Editing a minibinder against a DUF6314 protein

The target is a DUF6314 domain-containing protein from Rhodobacterales, and the sequence shown may be just one domain of it.

Target sequence: MPELQDFEGAWRLTRRIDDRLTGQVLRLTGRAVFAPDGSAPAAGLVYDETGQLEIPGRPPAVATRRYLWRARQRGGAEEIEVLFEDGRFFHALGPGARPGARHDCAPDLYRVRYDFSAWPCWSSRWDVRGPRKNYAMESSYRPES

Starting binder, a 63-residue minibinder: MKEEIEGTFRVRKPDGYYLVVVYRDEKGEERAKVYYYDYDSGKLYLEWRFENPDKESILILIR

Computed backbone of the complex, before any changes:
Amino acid sequence: MPELQDFEGAWRLTRRIDDRLTGQVLRLTGRAVFAPDGSAPAAGLVYDETGQLEIPGRPPAVATRRYLWRARQRGGAEEIEVLFEDGRFFHALGPGARPGARHDCAPDLYRVRYDFSAWPCWSSRWDVRGPRKNYAMESSYRPES
Amino acid sequence: MKEEIEGTFRVRKPDGYYLVVVYRDEKGEERAKVYYYDYDSGKLYLEWRFENPDKESILILIR
């Protein structure tokens, strides 16, 4: 796993969302930026993404997302916490090239896997299953320059 | 400057509802936030943010 500060900067982003309940595939292309969080008491980053979401039968929609990324120490190793933009805990990335995490939002189960083995290119995959949701979301990042 | 809500609408689901808030930001640009209210937890989750929203596109995504 890279250190938190290794993410700082701009990334080209592509995403595929495979909605298994509807059979729809959604695609997003755009940009993600990790920038210093001036309001954080420790070195933290604000993750901001902007992308064009392709929606069947409509012009692309401009969608945005924001998360907060924080370093923490656990068991003598650095971990990265990912928080929703309102500060609620979302998940954490442990050490290693392919960390995984789980987020229980009953009745749905969210699982993520990251892959940093081809750094500075990296990816994430979310699998979400529940009585009302069944989808996979794959996101790929590469440095803009 | 402060943000100004222009409208809201809801789409019901069995376990909660989507709440869509259309507003203008401090620069006067039209935006939308799409929340999901979960009846069980009583919490509101922000799921989407859009620039220059198209209502029909939002409805397709949350149906």

The site includes the target strand from A61 to R66, a hydrophobic patch formed by L26, L53 and I55, and charged residues such as R58, E85, R132 and K133. The binder's fourth strand pairs with that target strand, and its helix lies against the patch. All structures and binding outcomes here are computed predictions, not measurements.

Each mutant is made from, and compared with, the best design so far, called the template. Edited positions always belong to the binder.

1. Problem: The edits are L to M at position 44, Y to F at position 45 and F to Y at position 50. L44 grazes target R88, Y45 rests on target R88 and C105, and F50 covers target A61 and A63. How does the mutant fare? Solution: The combination is expected to hurt badly, and no reliable pose emerges. A hydroxyl may sit poorly against the alanines, but any of the edits could be responsible. The template stays.

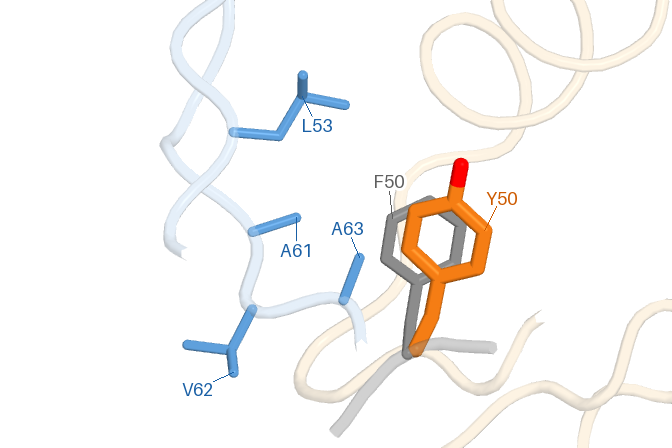
F to Y at position 50 beside target L53, A61, V62 and A63, with the old side chain gray, the new one orange and target residues blue. Here and below, any dashes link polar atoms that lie close in one sampled model; the text counts only contacts that most of the models share.

2. Problem: Helix residue E56 only brushes target R58. What follows from E to W at position 56? Solution: This edit is expected to hurt and is dropped. The pose becomes uncertain, so contacts cannot explain why, though losing a negative charge near the arginine may matter.

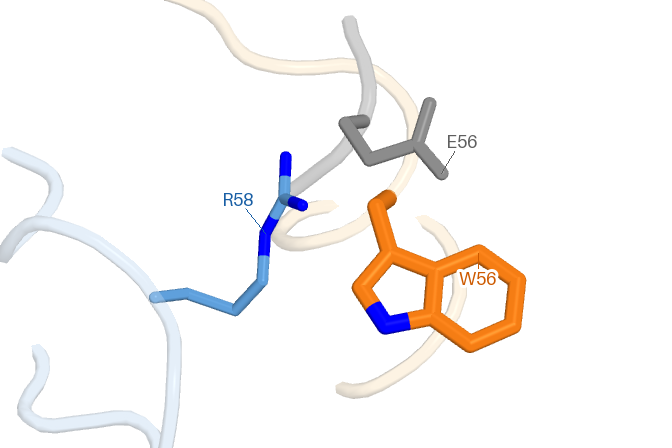
E to W at position 56, with target R58.

3. Problem: Take L to Y at position 46, E to A at position 51 and E to D at position 56. L46 touches target E85, E51 pairs its backbone with target V62 and leans on V62 and T64, and E56 skims target R58. What happens? Solution: The edits are expected to hurt severely and are discarded, with no dependable pose. Alanine could weaken the pairing strand, but its share is unknown.

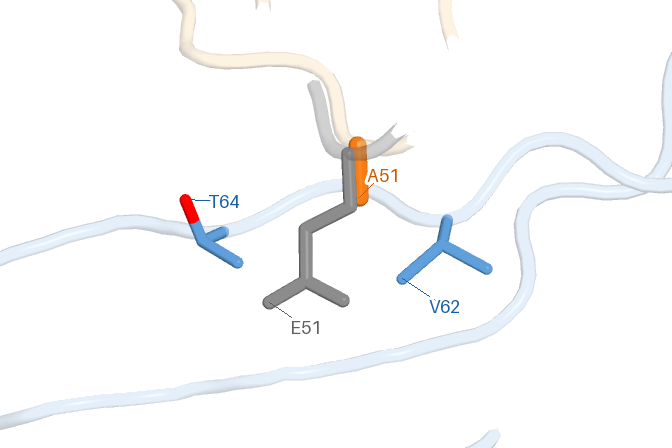
E to A at position 51, overlaid on the template's pose, with target V62 and T64.

4. Problem: F50 lies over target A61 and A63. What does F to L at position 50 do alone? Solution: Predicted binding is essentially unchanged, and the template stands. L50 touches only target A63, while binder W48 leaves A63 and binder L61 leaves target L26. A smaller hydrophobic side chain seems adequate here.

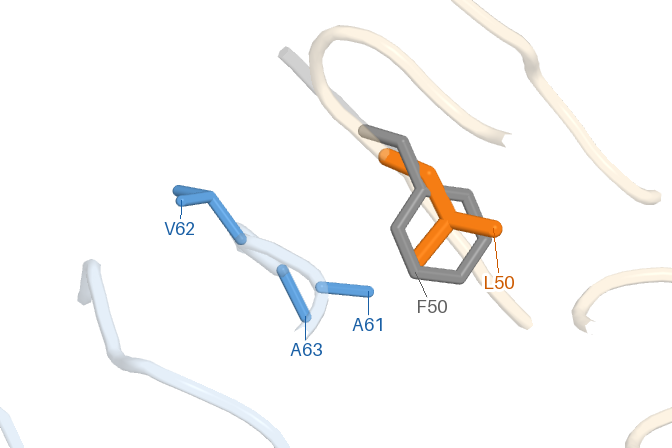
F to L at position 50, with target A61, V62 and A63.

5. Problem: This mutant carries L to N at position 46, D to E at position 54 and E to Y at position 56. L46 meets target E85, and D54 forms a salt bridge with target R58, which E56 hardly reaches. What is the effect? Solution: Together they are expected to hurt greatly and are not kept. No trustworthy pose remains. Asparagine favors strands less than leucine does, one possible cause among several.

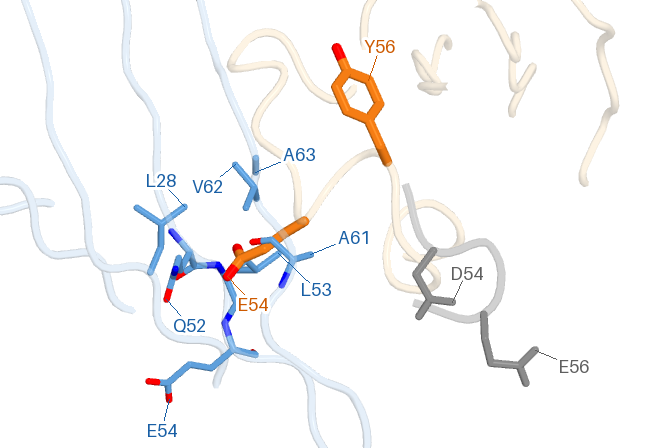
D to E at position 54 and E to Y at position 56, overlaid on the template's pose, with target L28, Q52, L53, E54, A61, V62 and A63.

6. Problem: What about F to W at position 50, where the phenyl ring sits on target A61 and A63? Solution: Tryptophan is expected to hurt badly, leaving the pose unresolved and the template in place. Since phenylalanine and leucine both fit, the larger indole probably crowds the paired strands.

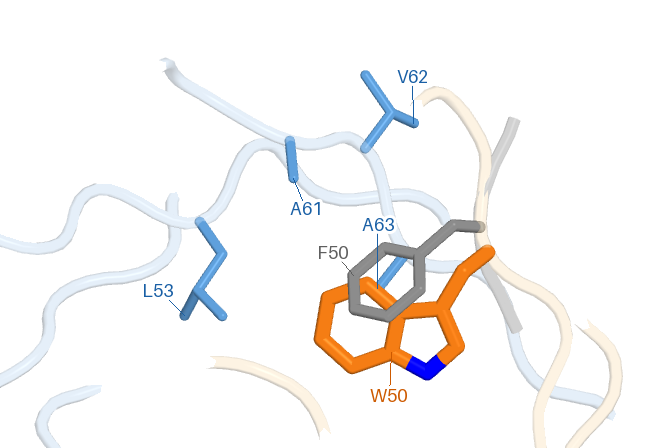
F to W at position 50, with target L53, A61, V62 and A63.

7. Problem: Combine D to A at position 15, Y to F at position 45 and F to M at position 50. D15 grazes target R132, Y45 contacts target R88 and C105, and F50 contacts target A61 and A63. How do they do? Solution: The set is expected to hurt and is set aside. Without a credible pose, the cause cannot be traced to any one edit.

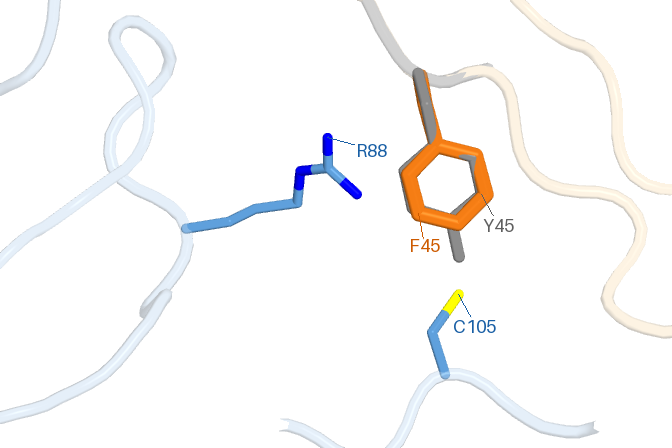
Y to F at position 45, overlaid on the template's pose, with target R88 and C105.

8. Problem: Consider Y to L at position 36, Y to E at position 45 and E to I at position 51. Y36 has no lasting target contact, Y45 rests on target R88 and C105, and E51 lies along target V62 and T64. What results? Solution: These edits are expected to help greatly, and the mutant becomes the template. L36 brushes target K133, and E45 forms a salt bridge with K133 despite nearby target D108. I51 keeps the backbone hydrogen bond to V62 and the same side-chain partners. Binder W48 trades target A63 for L26, and binder S57 reaches target I55. Charge pairing and the strand preference of β-branched isoleucine may both contribute, but neither is isolated.

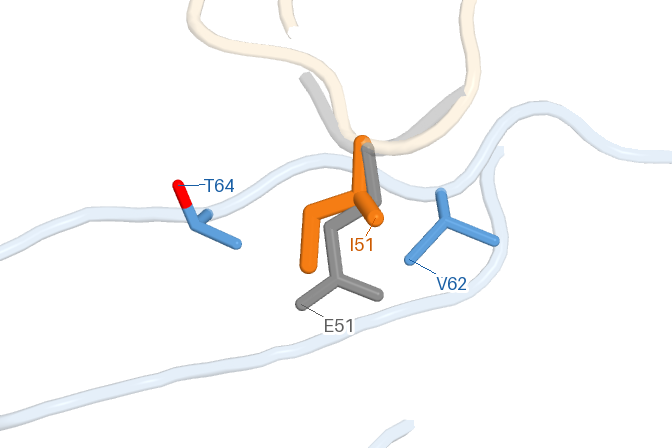
E to I at position 51, with target V62 and T64.

9. Problem: Next come D to N at position 38, F to I at position 50 and I to V at position 51. D38 has a salt bridge with target R132, F50 covers target A61 and A63, and I51 adjoins target V62 and T64. How does this compare? Solution: The mutant is rejected, as its edits are expected to hurt severely. No pose is reliable. A lost charge or poorer strand packing could be the reason.

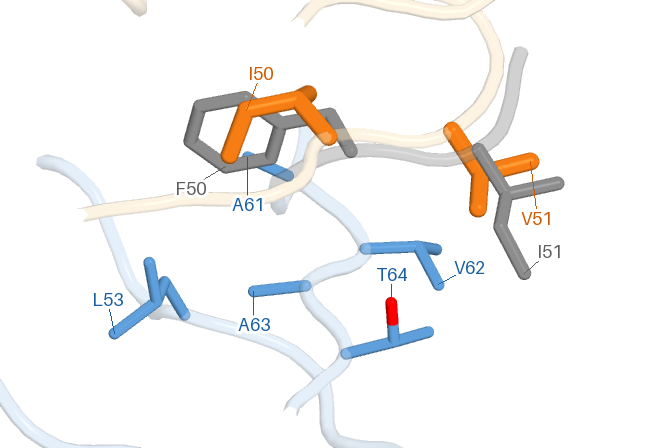
F to I at position 50 and I to V at position 51, with target L53, A61, V62, A63 and T64.

10. Problem: Helix residue I60 lies against target I55 and R58. What comes of I to R at position 60? Solution: Little difference in binding is expected, so I60 stays. R60 keeps both contacts and hydrogen-bonds to the backbone of target P56, while binder S57 swaps I55 for a hydrogen bond to R58. Arginine's long hydrocarbon stem apparently stands in for isoleucine.

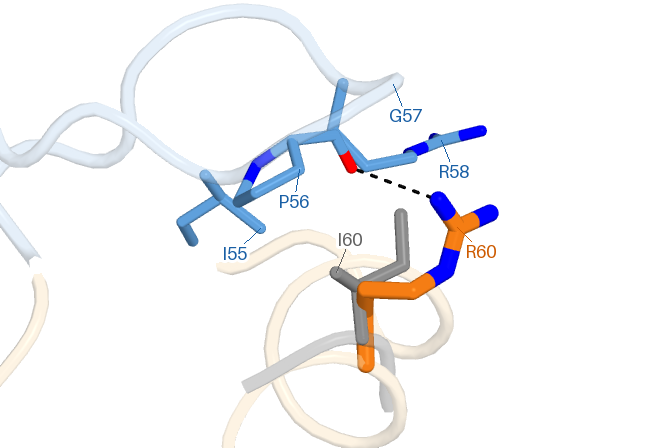
I to R at position 60, with target I55, P56, G57 and R58.

11. Problem: E45 pairs with target K133 and sits near the like charge of target D108. How does E to W at position 45 fare? Solution: It is expected to hurt, and E45 is retained. W45 settles on target F84 and C105, and binder S57 loses target I55. The new packing seemingly fails to repay the lost salt bridge.

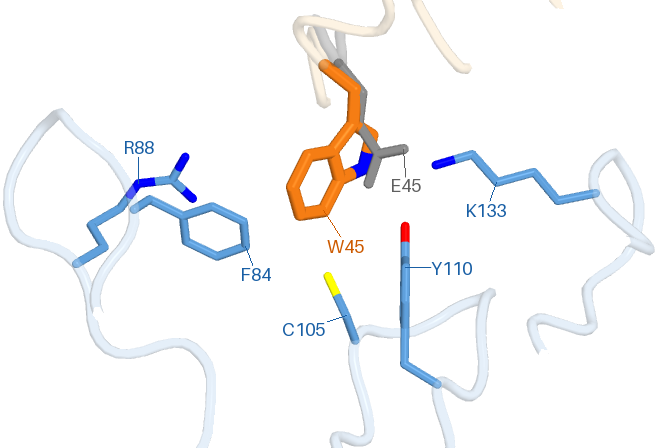
E to W at position 45, with target F84, R88, C105, Y110 and K133.

12. Problem: W48 contacts target L26 and L53. What is the effect of W to G at position 48? Solution: Glycine is expected to hurt greatly and is not adopted. The binder has no convincing pose, probably because the edit both uncovers the hydrophobic patch and loosens the strand.

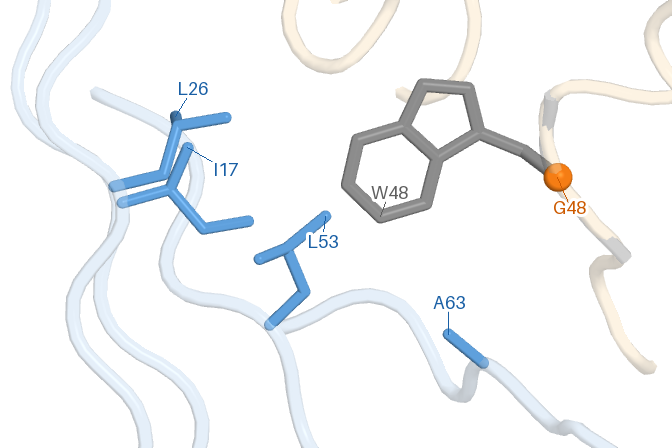
W to G at position 48, overlaid on the template's pose, with target I17, L26, L53 and A63.

13. Problem: S57, on the helix, touches target I55. What happens with S to Y at position 57? Solution: The edit is expected to hurt badly, and serine remains. Y57 reaches target I55, R58 and P59, but binder D54 loses its salt bridge with R58 and binder I60 leaves I55. The ring likely displaces better contacts than it makes.

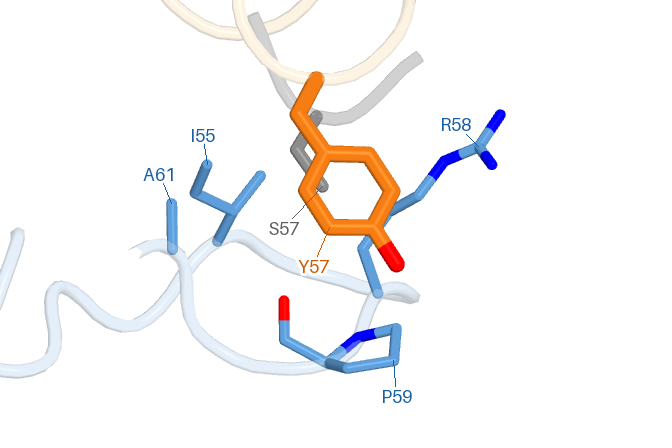
S to Y at position 57, with target I55, R58, P59 and A61.

14. Problem: D38, on the third strand, forms a salt bridge with target R132. What does D to Y at position 38 bring? Solution: Tyrosine is expected to help and enters the template. It nestles against target P107, D108, P131 and R132, hydrogen-bonding to D108 and the R132 backbone. Binder K13 and L36 also meet R132, while binder S57 leaves target I55. A ring with a hydroxyl seems to suit these proline-bearing loops better than a charge alone.

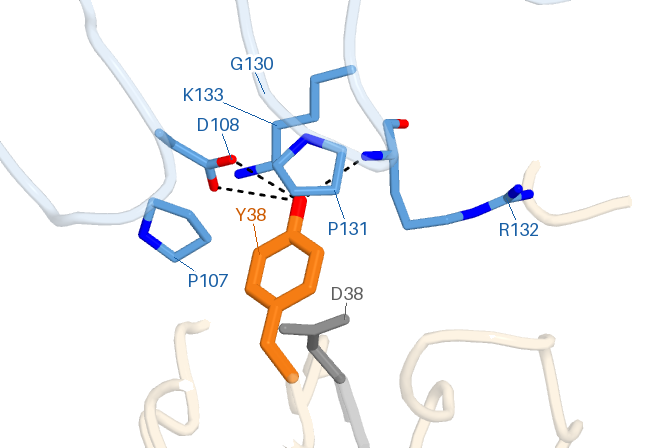
D to Y at position 38, with target P107, D108, G130, P131, R132 and K133.

15. Problem: Loop residue D15 now rests on target R132. Does D to E at position 15 change anything? Solution: The edit is expected to help and is carried forward. E15 touches target P131 as well as R132. The extra methylene probably extends its reach while preserving a negative charge near the arginine.

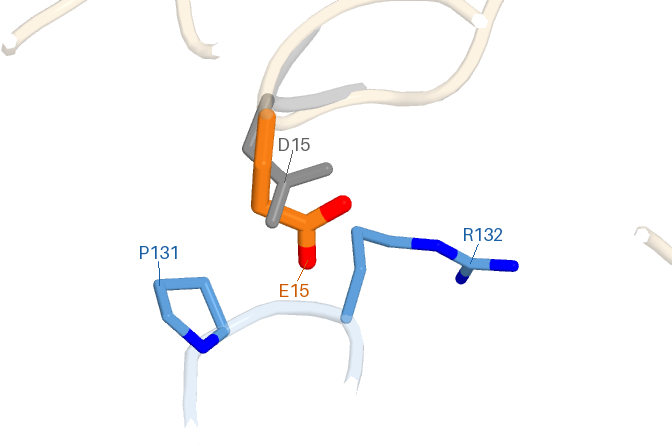
D to E at position 15, with target P131 and R132.

16. Problem: K13, on the first strand, lies against target R132, bringing positive charges together. What follows from K to Y at position 13? Solution: Binding is predicted to stay about level, so K13 is kept. Y13 maintains the contact without the charge, suggesting that the repulsion costs little.

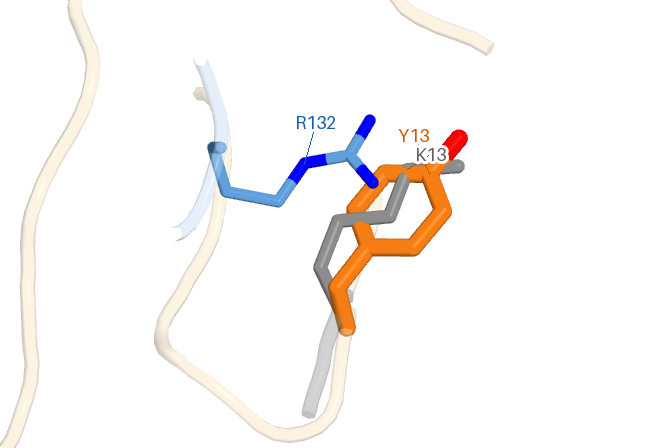
K to Y at position 13, with target R132.

17. Problem: E47 makes a salt bridge with target K133. How does E to K at position 47 compare? Solution: The reversal is expected to hurt severely and is discarded. K47 hydrogen-bonds to target Y110 and Y135 but sits close to K133. Binder K13 loses target R132, and binder E15 loses target P131. Turning attraction into repulsion likely outweighs the new bonds.

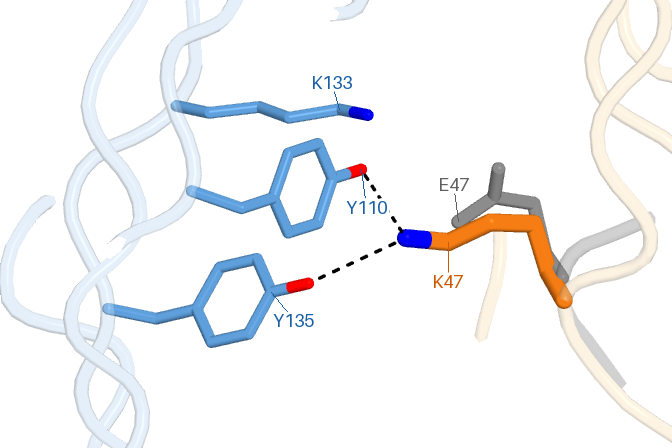
E to K at position 47, with target Y110, K133 and Y135.

18. Problem: Y38 fits among target P107, D108, P131 and R132, hydrogen-bonding to D108 and the R132 backbone. What does Y to R at position 38 do? Solution: Arginine is expected to hurt greatly, and the template holds. R38 keeps P107 and forms a salt bridge with D108, but loses P131 and R132 and approaches target K133. Binder E15, L36 and R63 also lose contacts. Like-charge repulsion and the missing ring are plausible causes.

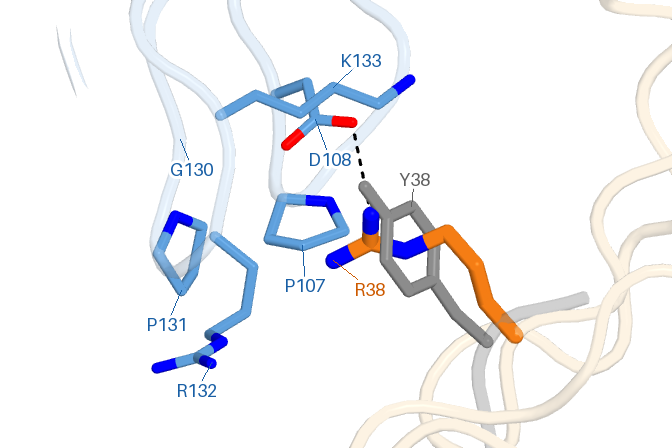
Y to R at position 38, with target P107, D108, G130, P131, R132 and K133.

The best design overall is mutant 15, which carries E15, L36, Y38, E45 and I51. It has a confident predicted interface and is expected to bind far better than the start.

Final sequence: MKEEIEGTFRVRKPEGYYLVVVYRDEKGEERAKVYLYYYDSGKLELEWRFINPDKESILILIR

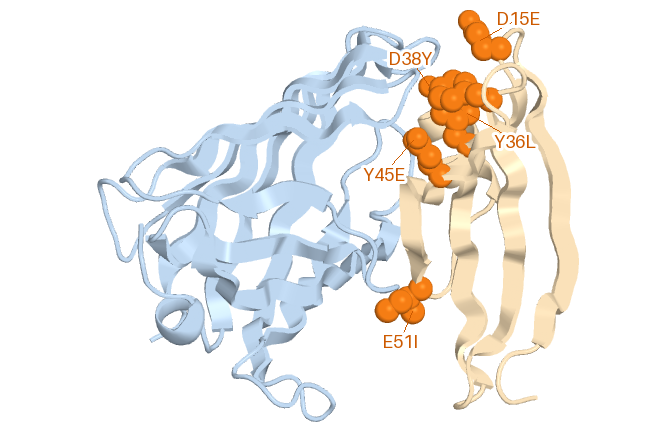
The final complex, with the target pale blue, the binder pale orange and side chains that differ from the start as orange spheres.

The predictions favor a binder strand that pairs through positions 49 and 51 with target T64 and V62. Hydrophobic side chains line it: tryptophan at 48 against target L53, phenylalanine or leucine at 50 over target A63, and isoleucine at 51, though that edit is never tested alone. Binder L61 covers the hydrophobic patch, and position 60 accepts isoleucine or arginine.

Around target R132 and K133, the predictions favor tyrosine at binder position 38 and glutamate at 15 and 47. Glutamate also outperforms tryptophan at 45, although in the final model it touches target C105 and no longer bridges to K133. Salt bridges from binder R49 to target E85 and from binder D54 to target R58 persist from the start.

The predictions disfavor positive charge at binder positions 38 and 47, glycine at 48, tryptophan at 50 or 56, and tyrosine at 57.